# Mutating an antibody Fv against a ParB/Sulfiredoxin domain-containing protein

The target is a ParB/Sulfiredoxin domain-containing protein from unclassified Kyanoviridae, possibly just one domain of it.

Target sequence: MMKILDKVTWINPNLCDPPHKVTHLEKFLELCDMFYTIGWDISKPPLLGYPIYKKIQLISGSHRWAAAVRANIKIPVIIYSYEQIYEIWGSDTWLLILDTAKNIKYN

Starting Fv: VH: EVQLLESGGGLVQPGGSLRLSCAVSGITGSRFPVNWVRQAPGKGLEWIGIILVNGETEYATWAKGRFTISRDNSKNTVYLQMNSLRAEDTAVYYCARLDSGGLGFFLLDLWGQGTLVTVSS VL: DIQMTQSPSSVSASVGDRVTITCQSSPSSDDLSVSWYQQKPGKAPKLLIYEASNLQSGVPSRFSGSGSGTDFTLTISSLQPEDFATYYCGGFDIYYEVQTFGGGTKVEIK

This is the structural model for those sequences.
């Protein structure tokens, strides 16, 4: 298991994009109630994401993200570089994204 | 086209050991995490473990200590070492690619044909 | 520690019927990447649906998936003879790097 907790950053959820729309209303509302009363549940894993332009694209946690936006609380995120993602999971898709990201600075 | 092919299955006595291979062929330079999944006769799919591109591994709790996954990138091959085999380890063993296409999608989109391991006295 | 509870364990249906298969994660996890697989006898599983609702390339449009959170559904809108198979839900937890599967649903054609 990776030591993911060593690189957690608490950020404003409005600086993130969710991976998909919230589709489970009762789950969303339960999370909202919890976040309003006690804040983020640190017994659960942090969110995972990677940088795209000026935002963080989240890999999962659409309901936790949405509830945090509503409750106006910061969220703990582990932010991967494109190189880290490629080194762990590989894929030609990530290699192409990495090459594109490297070229954005010069255009 | 990327393909996975398991080999090394066969008949083994209880208490024995066996090493399975998952050969990766196709597009040169492509690397991905590989899972091992088994299926006993007439039963469902059972996850054994995963090896990531960087060589880190994770296992199902029941497999820890008896099963070890490794990879040899020079041979494009992933291995499953099985020790202290029991009759209940009799199954078809599959390797499967974990694809992270579009990041946020983690799925087993490519499977080998499987190799049969029979543990019997 | 995530379990996927799949139901029903089997279903008998006629060609043209709508078939619905459910899968529930326990404990509740919003962070599973959920997929559905089809397996025919003597063959390896084949991916049908990924991320709960996305159809894999080459999969007929009569297959659809839905759900999030704890409850996930695979639907075959009009069962065809070639859909006779066993179906599995699967979940991958990216944080812990673990995969789990439901117990499977055998679809039998009358």
């Amino acid at each position: 298991m990776m030591k993911i907790l060593d690189k957690v950053t608490w950020i404003n959820p409005n600086l993130c994009d969710p991976p998909h729309k919230v589709t489970h209303l009762e789950k969303f509302l339960e999370l909202c109630d919890m976040f309003y009363t006690i804040g983020w549940d640190i017994s659960k894993p942090p969110l995972l994401g990677y940088p795209i332009y000026k935002k963080i694209q989240l890999i999962s946690g659409s309901h936790r993200w949405a509830a945090a936006v509503r409750a106006n609380i910061k969220i703990p995120v582990i932010i991967y570089s494109y190189e880290q993602i490629y080194e762990i999971w590989g894929s030609d898709t990530w290699l192409l994204i990495l090459d594109t990201a490297k070229n954005i600075k010069y255009n | 086209e990327v393909q996975l092919l398991e080999s090394g299955g066969g008949l083994v006595q209880p208490g024995g050991s066996l090493r399975l291979s998952c050969a990766v062929s196709g597009i040169t330079g492509s690397r991905f995490p590989v899972n091992w999944v088994r299926q006993a006769p007439g039963k469902g799919l059972e996850w054994i473990g995963i090896i990531l591109v960087n060589g880190e591994t994770e296992y199902a709790t029941w497999a820890k200590g008896r099963f070890t996954i490794s990879r040899d990138n020079s041979k494009n091959t992933v291995y499953l070492q099985m020790n202290s085999l029991r009759a209940e380890d009799t199954a078809v063993y599959y390797c499967a690619r974990l694809d992270s296409g579009g990041l946020g999608f983690f799925l087993l989109d490519l499977w080998g044909q499987g190799t049969l391991v029979t543990v019997s006295s | 520690d995530i379990q996927m509870t799949q139901s029903p364990s089997s279903v008998s249906a006629s060609v043209g019927d709508r078939v619905t298969i459910t899968c529930q994660s326990s404990p509740s996890s919003d962070d599973l990447s959920v997929s559905w697989y089809q397996q025919k006898p003597g063959k390896a599983p084949k991916l049908l649906i990924y991320e709960a609702s996305n159809l894999q390339s080459g999969v007929p449009s009569r297959f659809s998936g839905s759900g999030s959170g704890t409850d996930f559904t695979l639907t075959i809108s009009s069962l065809q003879p070639e859909d006779f198979a066993t179906y599995y839900c699967g979940g991958f937890d990216i944080y812990y790097e673990v995969q789990t599967f439901g117990g499977g649903t055998k679809v039998e054609i009358k």

Numbering is sequential along each chain; binder residues are marked VH or VL, and unmarked ones are the target's. The site combines a hydrophobic surface, running from Pro45 past Leu48 and Ile59 to the helical Trp89, with a polar stretch from Ser60 to Arg64. Initially, the VH loops gather around Trp89, CDR-L3 covers the Pro45 side, and CDR-L1 meets the polar stretch. All structures and outcomes here are computed predictions, untested by experiment. Each variant is built on and compared with the reference, the best design so far.

Variant 1. VH Leu52 to Met changes a CDR-H2 residue grazing Ile88 and Trp89, and VH Phe106 to Tyr a CDR-H3 ring lying against Ile59 and Trp89. After these mutations, the binder is predicted to hold the target more tightly, and it becomes the reference. The methionine settles against Ile88 and Trp89, while the tyrosine keeps only Trp89. Methionine's flexibility may improve the fit, though neither mutation is tested alone.

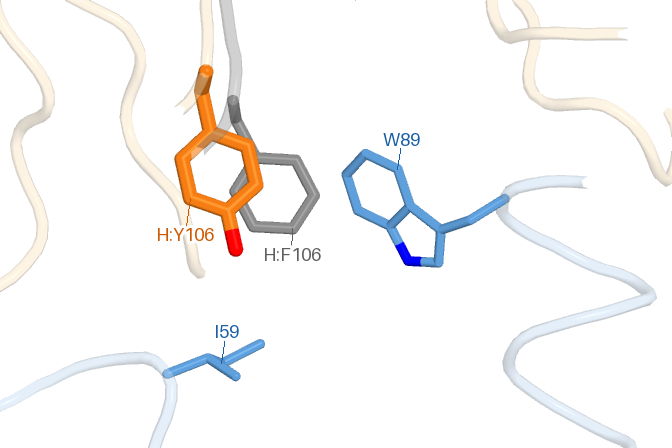
VH Phe106 to Tyr beside Ile59 and Trp89, with the old side chain gray, the new one orange and target residues blue. Here and below, any dashes link polar atoms that lie close in one sampled model; some don't hold up in repeat predictions, and the text doesn't count them.

Variant 2. VH Arg31 to Gly and VH Gly104 to Arg alter residues skimming Trp89 to Ser91 and His20, respectively, while VH Tyr106 to Phe reverts the ring on Trp89. The computed effect on binding is favorable, and all three are carried forward. The phenylalanine regains Ile59, the new arginine makes a backbone hydrogen bond to His20, and VH Ser30 now bonds with Ser91. Glycine may help CDR-H1 settle, but the credit cannot be divided.

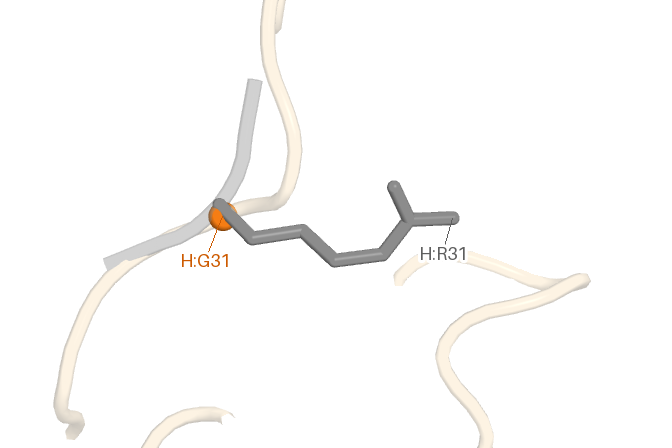
VH Arg31 to Gly, with no target residue near enough to draw.

Variant 3. VH Leu103 to Ala shortens a side chain nestled among Tyr50, Ile59, Ile85, Trp89, Thr93 and Ile97. VL Asp30 to Asn neutralizes a carboxylate that pairs with Lys27 and Arg64 and hydrogen-bonds to the backbone of His63 and Arg64. The model suggests that these leave affinity far lower, so the reference stands. The alanine only brushes Ile97, and the asparagine merely rests against Lys27. Either the emptied hydrophobic pocket or the lost polar network could be responsible.

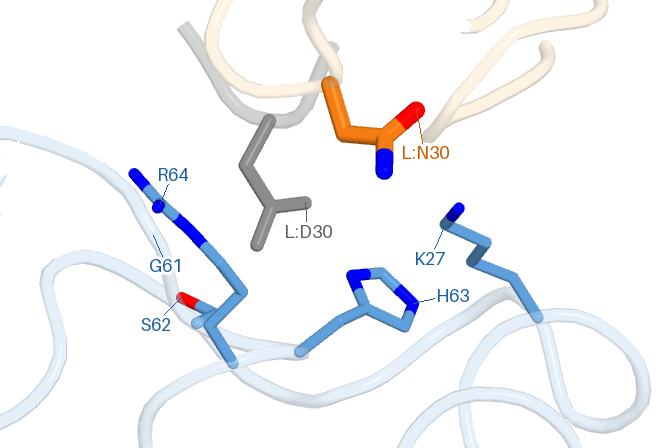
VL Asp30 to Asn, with target Lys27 and Gly61 through Arg64.

Variant 4. VH Gly31 to Arg and VH Met52 to Leu restore starting residues, the first near Trp89 to Ser91 and the second against Ile88 and Trp89. VH Leu107 to Pro changes a position without lasting target contact. Under these mutations, predicted affinity moves sharply downward, and none is kept. The restored leucine retains methionine's partners, but hydrogen bonds from VH Ser30 to Ser91 and VL Asp30 to the His63 backbone are lost. Proline may distort CDR-H3, although the reversions could contribute.

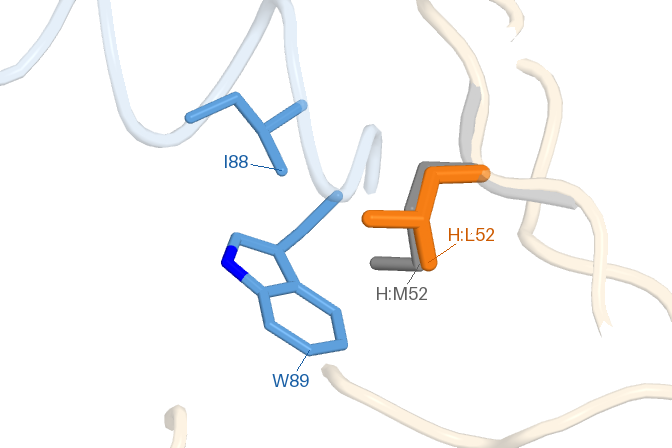
VH Met52 to Leu, with target Ile88 and Trp89.

Variant 5. VH Ser30 to Val removes a hydroxyl bonded to the Ser91 backbone, and VH Gly102 to Leu adds bulk where glycine skirts Tyr50, Thr93, Leu96 and Ile97. If both are introduced, the expected verdict is severe impairment, so the reference stays. The valine meets Tyr86, Gly90 and Ser91, while the leucine lies against Leu96 and Ile97 and bonds through its backbone to Tyr50. These contacts may fail to repay the lost hydroxyl or glycine's conformational freedom.

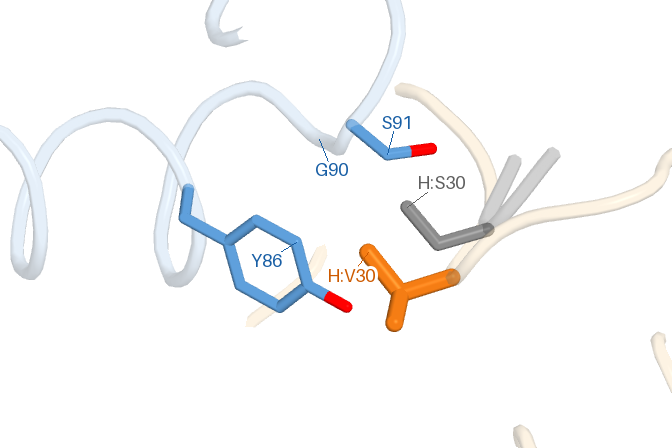
VH Ser30 to Val, with target Tyr86, Gly90 and Ser91.

Variant 6. VL Phe92 to Asp and VL Ile94 to Tyr replace CDR-L3 residues touching Trp89, the isoleucine also reaching Leu48. After these mutations, the modelled binder holds on more loosely than the reference, and both are dropped. The aspartate makes no stable contact, the tyrosine turns to Ser60, and VH Leu98, VH Ser100 and VH Phe106 come away from Trp89. A charge or a larger ring may sit poorly beside this hydrophobic surface.

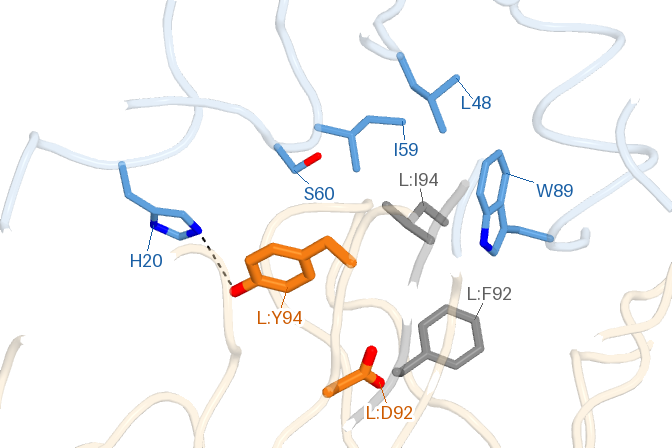
VL Ile94 to Tyr and VL Phe92 to Asp, with target His20, Leu48, Ile59, Ser60 and Trp89.

Variant 7. VH Gly29 to Ser changes a residue just reaching Ser91, and VH Pro33 to Ala removes a ring resting on Trp89. The predicted effect on binding is unfavorable, leaving the reference in place. The serine only grazes Ser91 and Asp92, and the alanine loses Trp89. Proline probably supplies both packing and loop rigidity, though losing glycine may also matter.

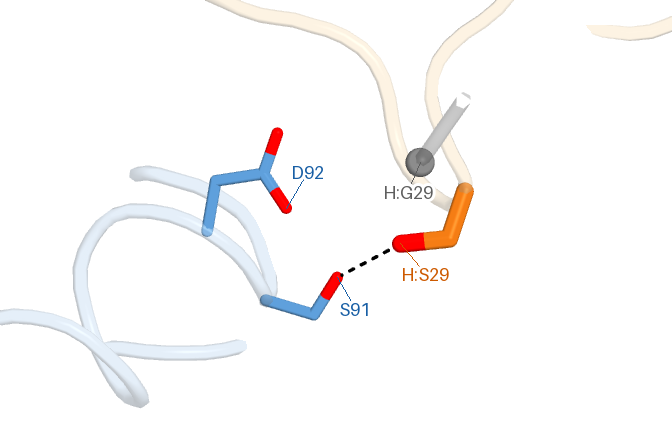
VH Gly29 to Ser, with target Ser91 and Asp92.

Variant 8. VH Val53 to Leu enlarges a residue fitted against Ile88, Trp89 and Gly90, and VH Arg104 to Lys swaps the one whose backbone bonds to His20. The model suggests that affinity stays about where it was, and the reference is unchanged. The leucine gives up the packing but preserves a main-chain hydrogen bond with Ile88, while the lysine skims His20 and Thr100. That preserved bond may matter more than valine's exact shape.

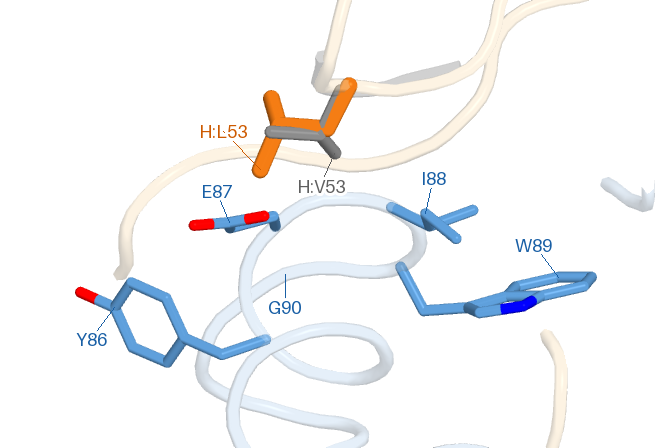
VH Val53 to Leu, with target Tyr86 through Gly90.

Variant 9. VH Ser100 to Asn alters a residue touching Trp89 and hydrogen-bonding to Thr93. It comes with VL Ser29 to Asn, near Lys27, and VL Phe92 to Met, against Trp89. Under these mutations, computed affinity hardly moves, and none is retained. VH Asn100 keeps the Thr93 bond, while neither new VL residue engages the target. Packing around Trp89 thins, perhaps offset by VL Glu51 bonding to His20 and VL Tyr96 reaching Met1.

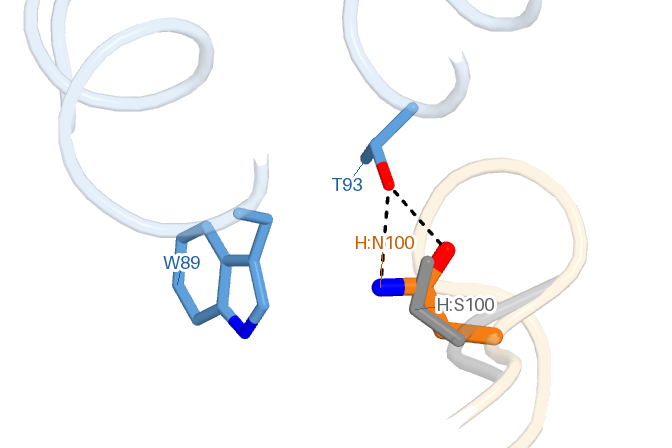
VH Ser100 to Asn, with target Trp89 and Thr93.

Variant 10. VH Phe105 to Tyr modifies a ring brushing His20, and VL Glu97 to Arg reverses a charge paired with Lys3. With both introduced, the predicted verdict is improvement, making this the reference. The tyrosine has no persistent contact, and the arginine loses the salt bridge and only grazes Tyr80 and Ile88. The contacts do not explain the gain.

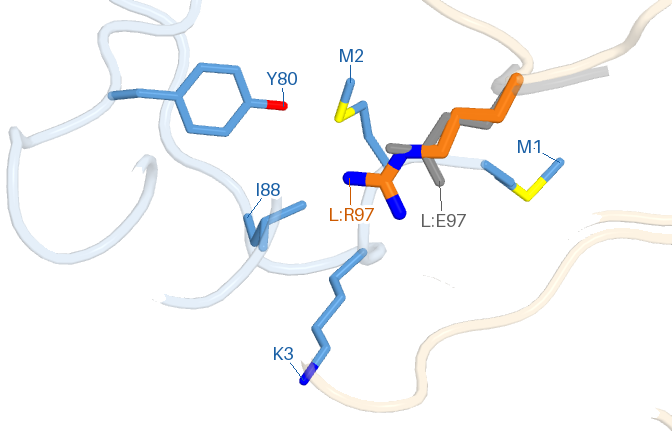
VL Glu97 to Arg, with target Met1, Met2, Lys3, Tyr80 and Ile88.

Variant 11. VH Leu103 to Met changes the occupant of the pocket beside Trp89, and VL Tyr95 to Asp removes a ring covering Met2, Pro45, Pro46 and Leu48. Afterward, the binder is expected to hold on more loosely, so neither is kept. The methionine misses Tyr50 and Ile85. The aspartate bonds to Ser60 and pairs with Arg64, which loses its salt bridge to VL Asp31. Hydrophobic coverage seems to be sacrificed merely to relocate a charge pair.

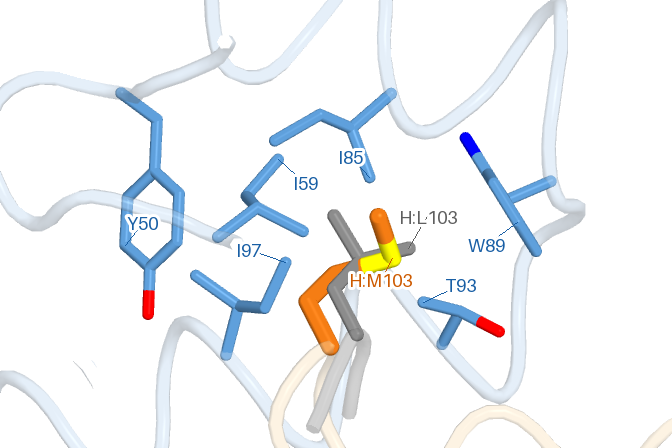
VH Leu103 to Met, with target Tyr50, Ile59, Ile85, Trp89, Thr93 and Ile97.

Variant 12. VH Phe106 to Gly removes the ring on Ile59 and Trp89, and VL Tyr96 to Glu replaces the one on Pro45. The computed call is strongly unfavorable, and the reference stands. Neither new residue maintains contact, and VL Glu51 leaves His20. Lost aromatic packing is the likely cause, with each ring's share unknown.

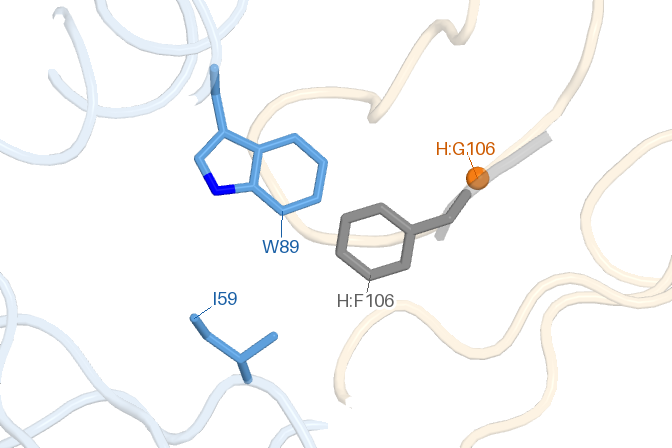
VH Phe106 to Gly, with target Ile59 and Trp89.

Variant 13. VH Val53 to Ala trims the side chain against Ile88, Trp89 and Gly90, while VL Tyr95 to Phe takes the hydroxyl off the ring over Met2, Pro45, Pro46 and Leu48. The model leaves affinity roughly where it was, and the reference remains. The alanine keeps Trp89 and the Ile88 main-chain bond, and the phenylalanine simply trades Met2 for Met1. The hydroxyl therefore appears dispensable.

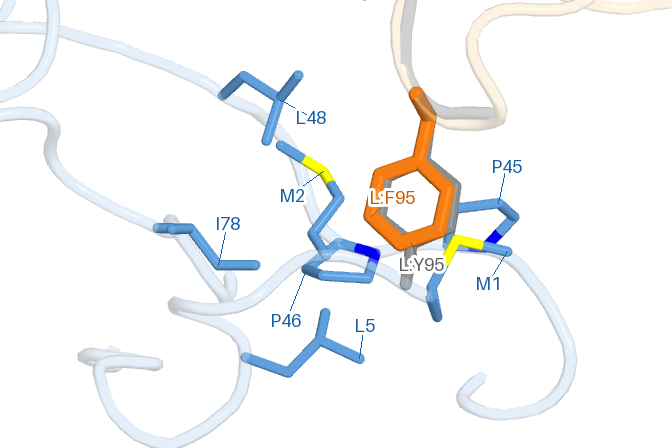
VL Tyr95 to Phe, with target residues including Met1, Met2, Pro45, Pro46 and Leu48.

Variant 14. VH Gly102 to Pro constrains the loop passing Tyr50, Leu96 and Ile97. VL Asp30 to Asn changes the residue bonded to the backbone from Ser62 to Arg64, and VL Arg97 to Phe the one skimming Tyr80 and Ile88. Under these mutations, predicted affinity falls steeply, and all are discarded. The proline meets Tyr50, Leu96 and Ile97, and the phenylalanine Met2 and Trp89, but the asparagine only leans on His63. As in variant 3, the hydrogen-bond network disappears, suggesting that it needs a carboxylate, although replacing glycine is also suspect.

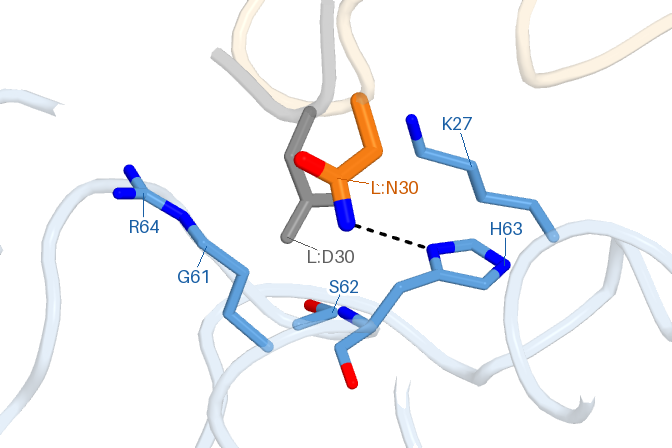
VL Asp30 to Asn, beside target Lys27, Gly61, Ser62, His63 and Arg64.

Variant 15. VH Phe32 to Tyr extends a ring lightly touching Trp89, and VH Val53 to Arg puts a long, charged side chain where valine meets Ile88, Trp89 and Gly90. If both are introduced, the expected verdict is severe impairment, so neither is adopted. The tyrosine reaches Ser91 and the arginine bonds to Tyr86, but VH Ser30 loses its backbone bond to Ser91, and VH Ser100 leaves Trp89 and Thr93. The added bulk may displace neighboring loops.

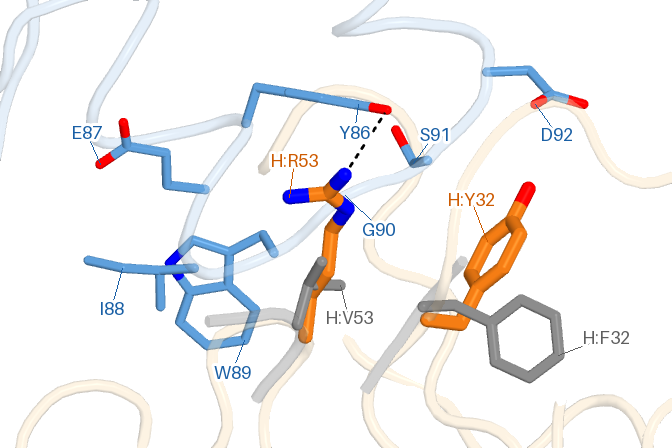
VH Val53 to Arg and VH Phe32 to Tyr, with target Tyr86 through Asp92.

The best design overall is variant 10, predicted to bind far better than the start, with a confidently modelled interface. It carries VH Arg31 to Gly, VH Leu52 to Met, VH Gly104 to Arg, VH Phe105 to Tyr and VL Glu97 to Arg.

Final Fv: VH: EVQLLESGGGLVQPGGSLRLSCAVSGITGSGFPVNWVRQAPGKGLEWIGIIMVNGETEYATWAKGRFTISRDNSKNTVYLQMNSLRAEDTAVYYCARLDSGGLRYFLLDLWGQGTLVTVSS VL: DIQMTQSPSSVSASVGDRVTITCQSSPSSDDLSVSWYQQKPGKAPKLLIYEASNLQSGVPSRFSGSGSGTDFTLTISSLQPEDFATYYCGGFDIYYRVQTFGGGTKVEIK

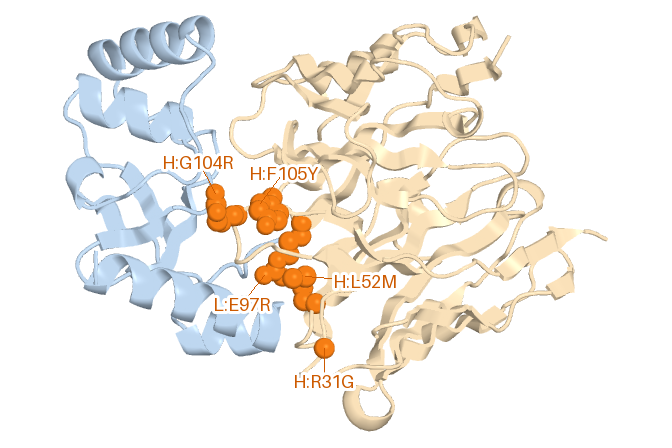
The final complex, with the target pale blue, the binder pale orange and side chains that differ from the start as orange spheres.

The predictions favor a largely nonpolar collar around Trp89, built from VH Pro33, VH Met52, VH Leu98, VH Phe106 and VL Ile94, with VH Leu103 filling the adjacent pocket. They favor aromatic rings at VL 95 and 96 over Pro45, and aspartates at VL 30 and 31 facing Ser60 to Arg64. Hydrogen bonds secure the rim, from VH Ser30 to Ser91, the CDR-H2 backbone to Glu87 and Ile88, and a small polar residue at VH 100 to Thr93. VH 53 tolerates alanine, valine or leucine.

Because mutations always come in groups, the cautions are inferences. The predictions argue against neutralizing VL Asp30, shrinking the hydrophobic anchors or replacing them with acids, substituting VH Gly102, and placing proline at VH 107 or arginine at VH 53. Preserving the existing packing and hydrogen bonds generally looks safer than adding bulk to reach new contacts.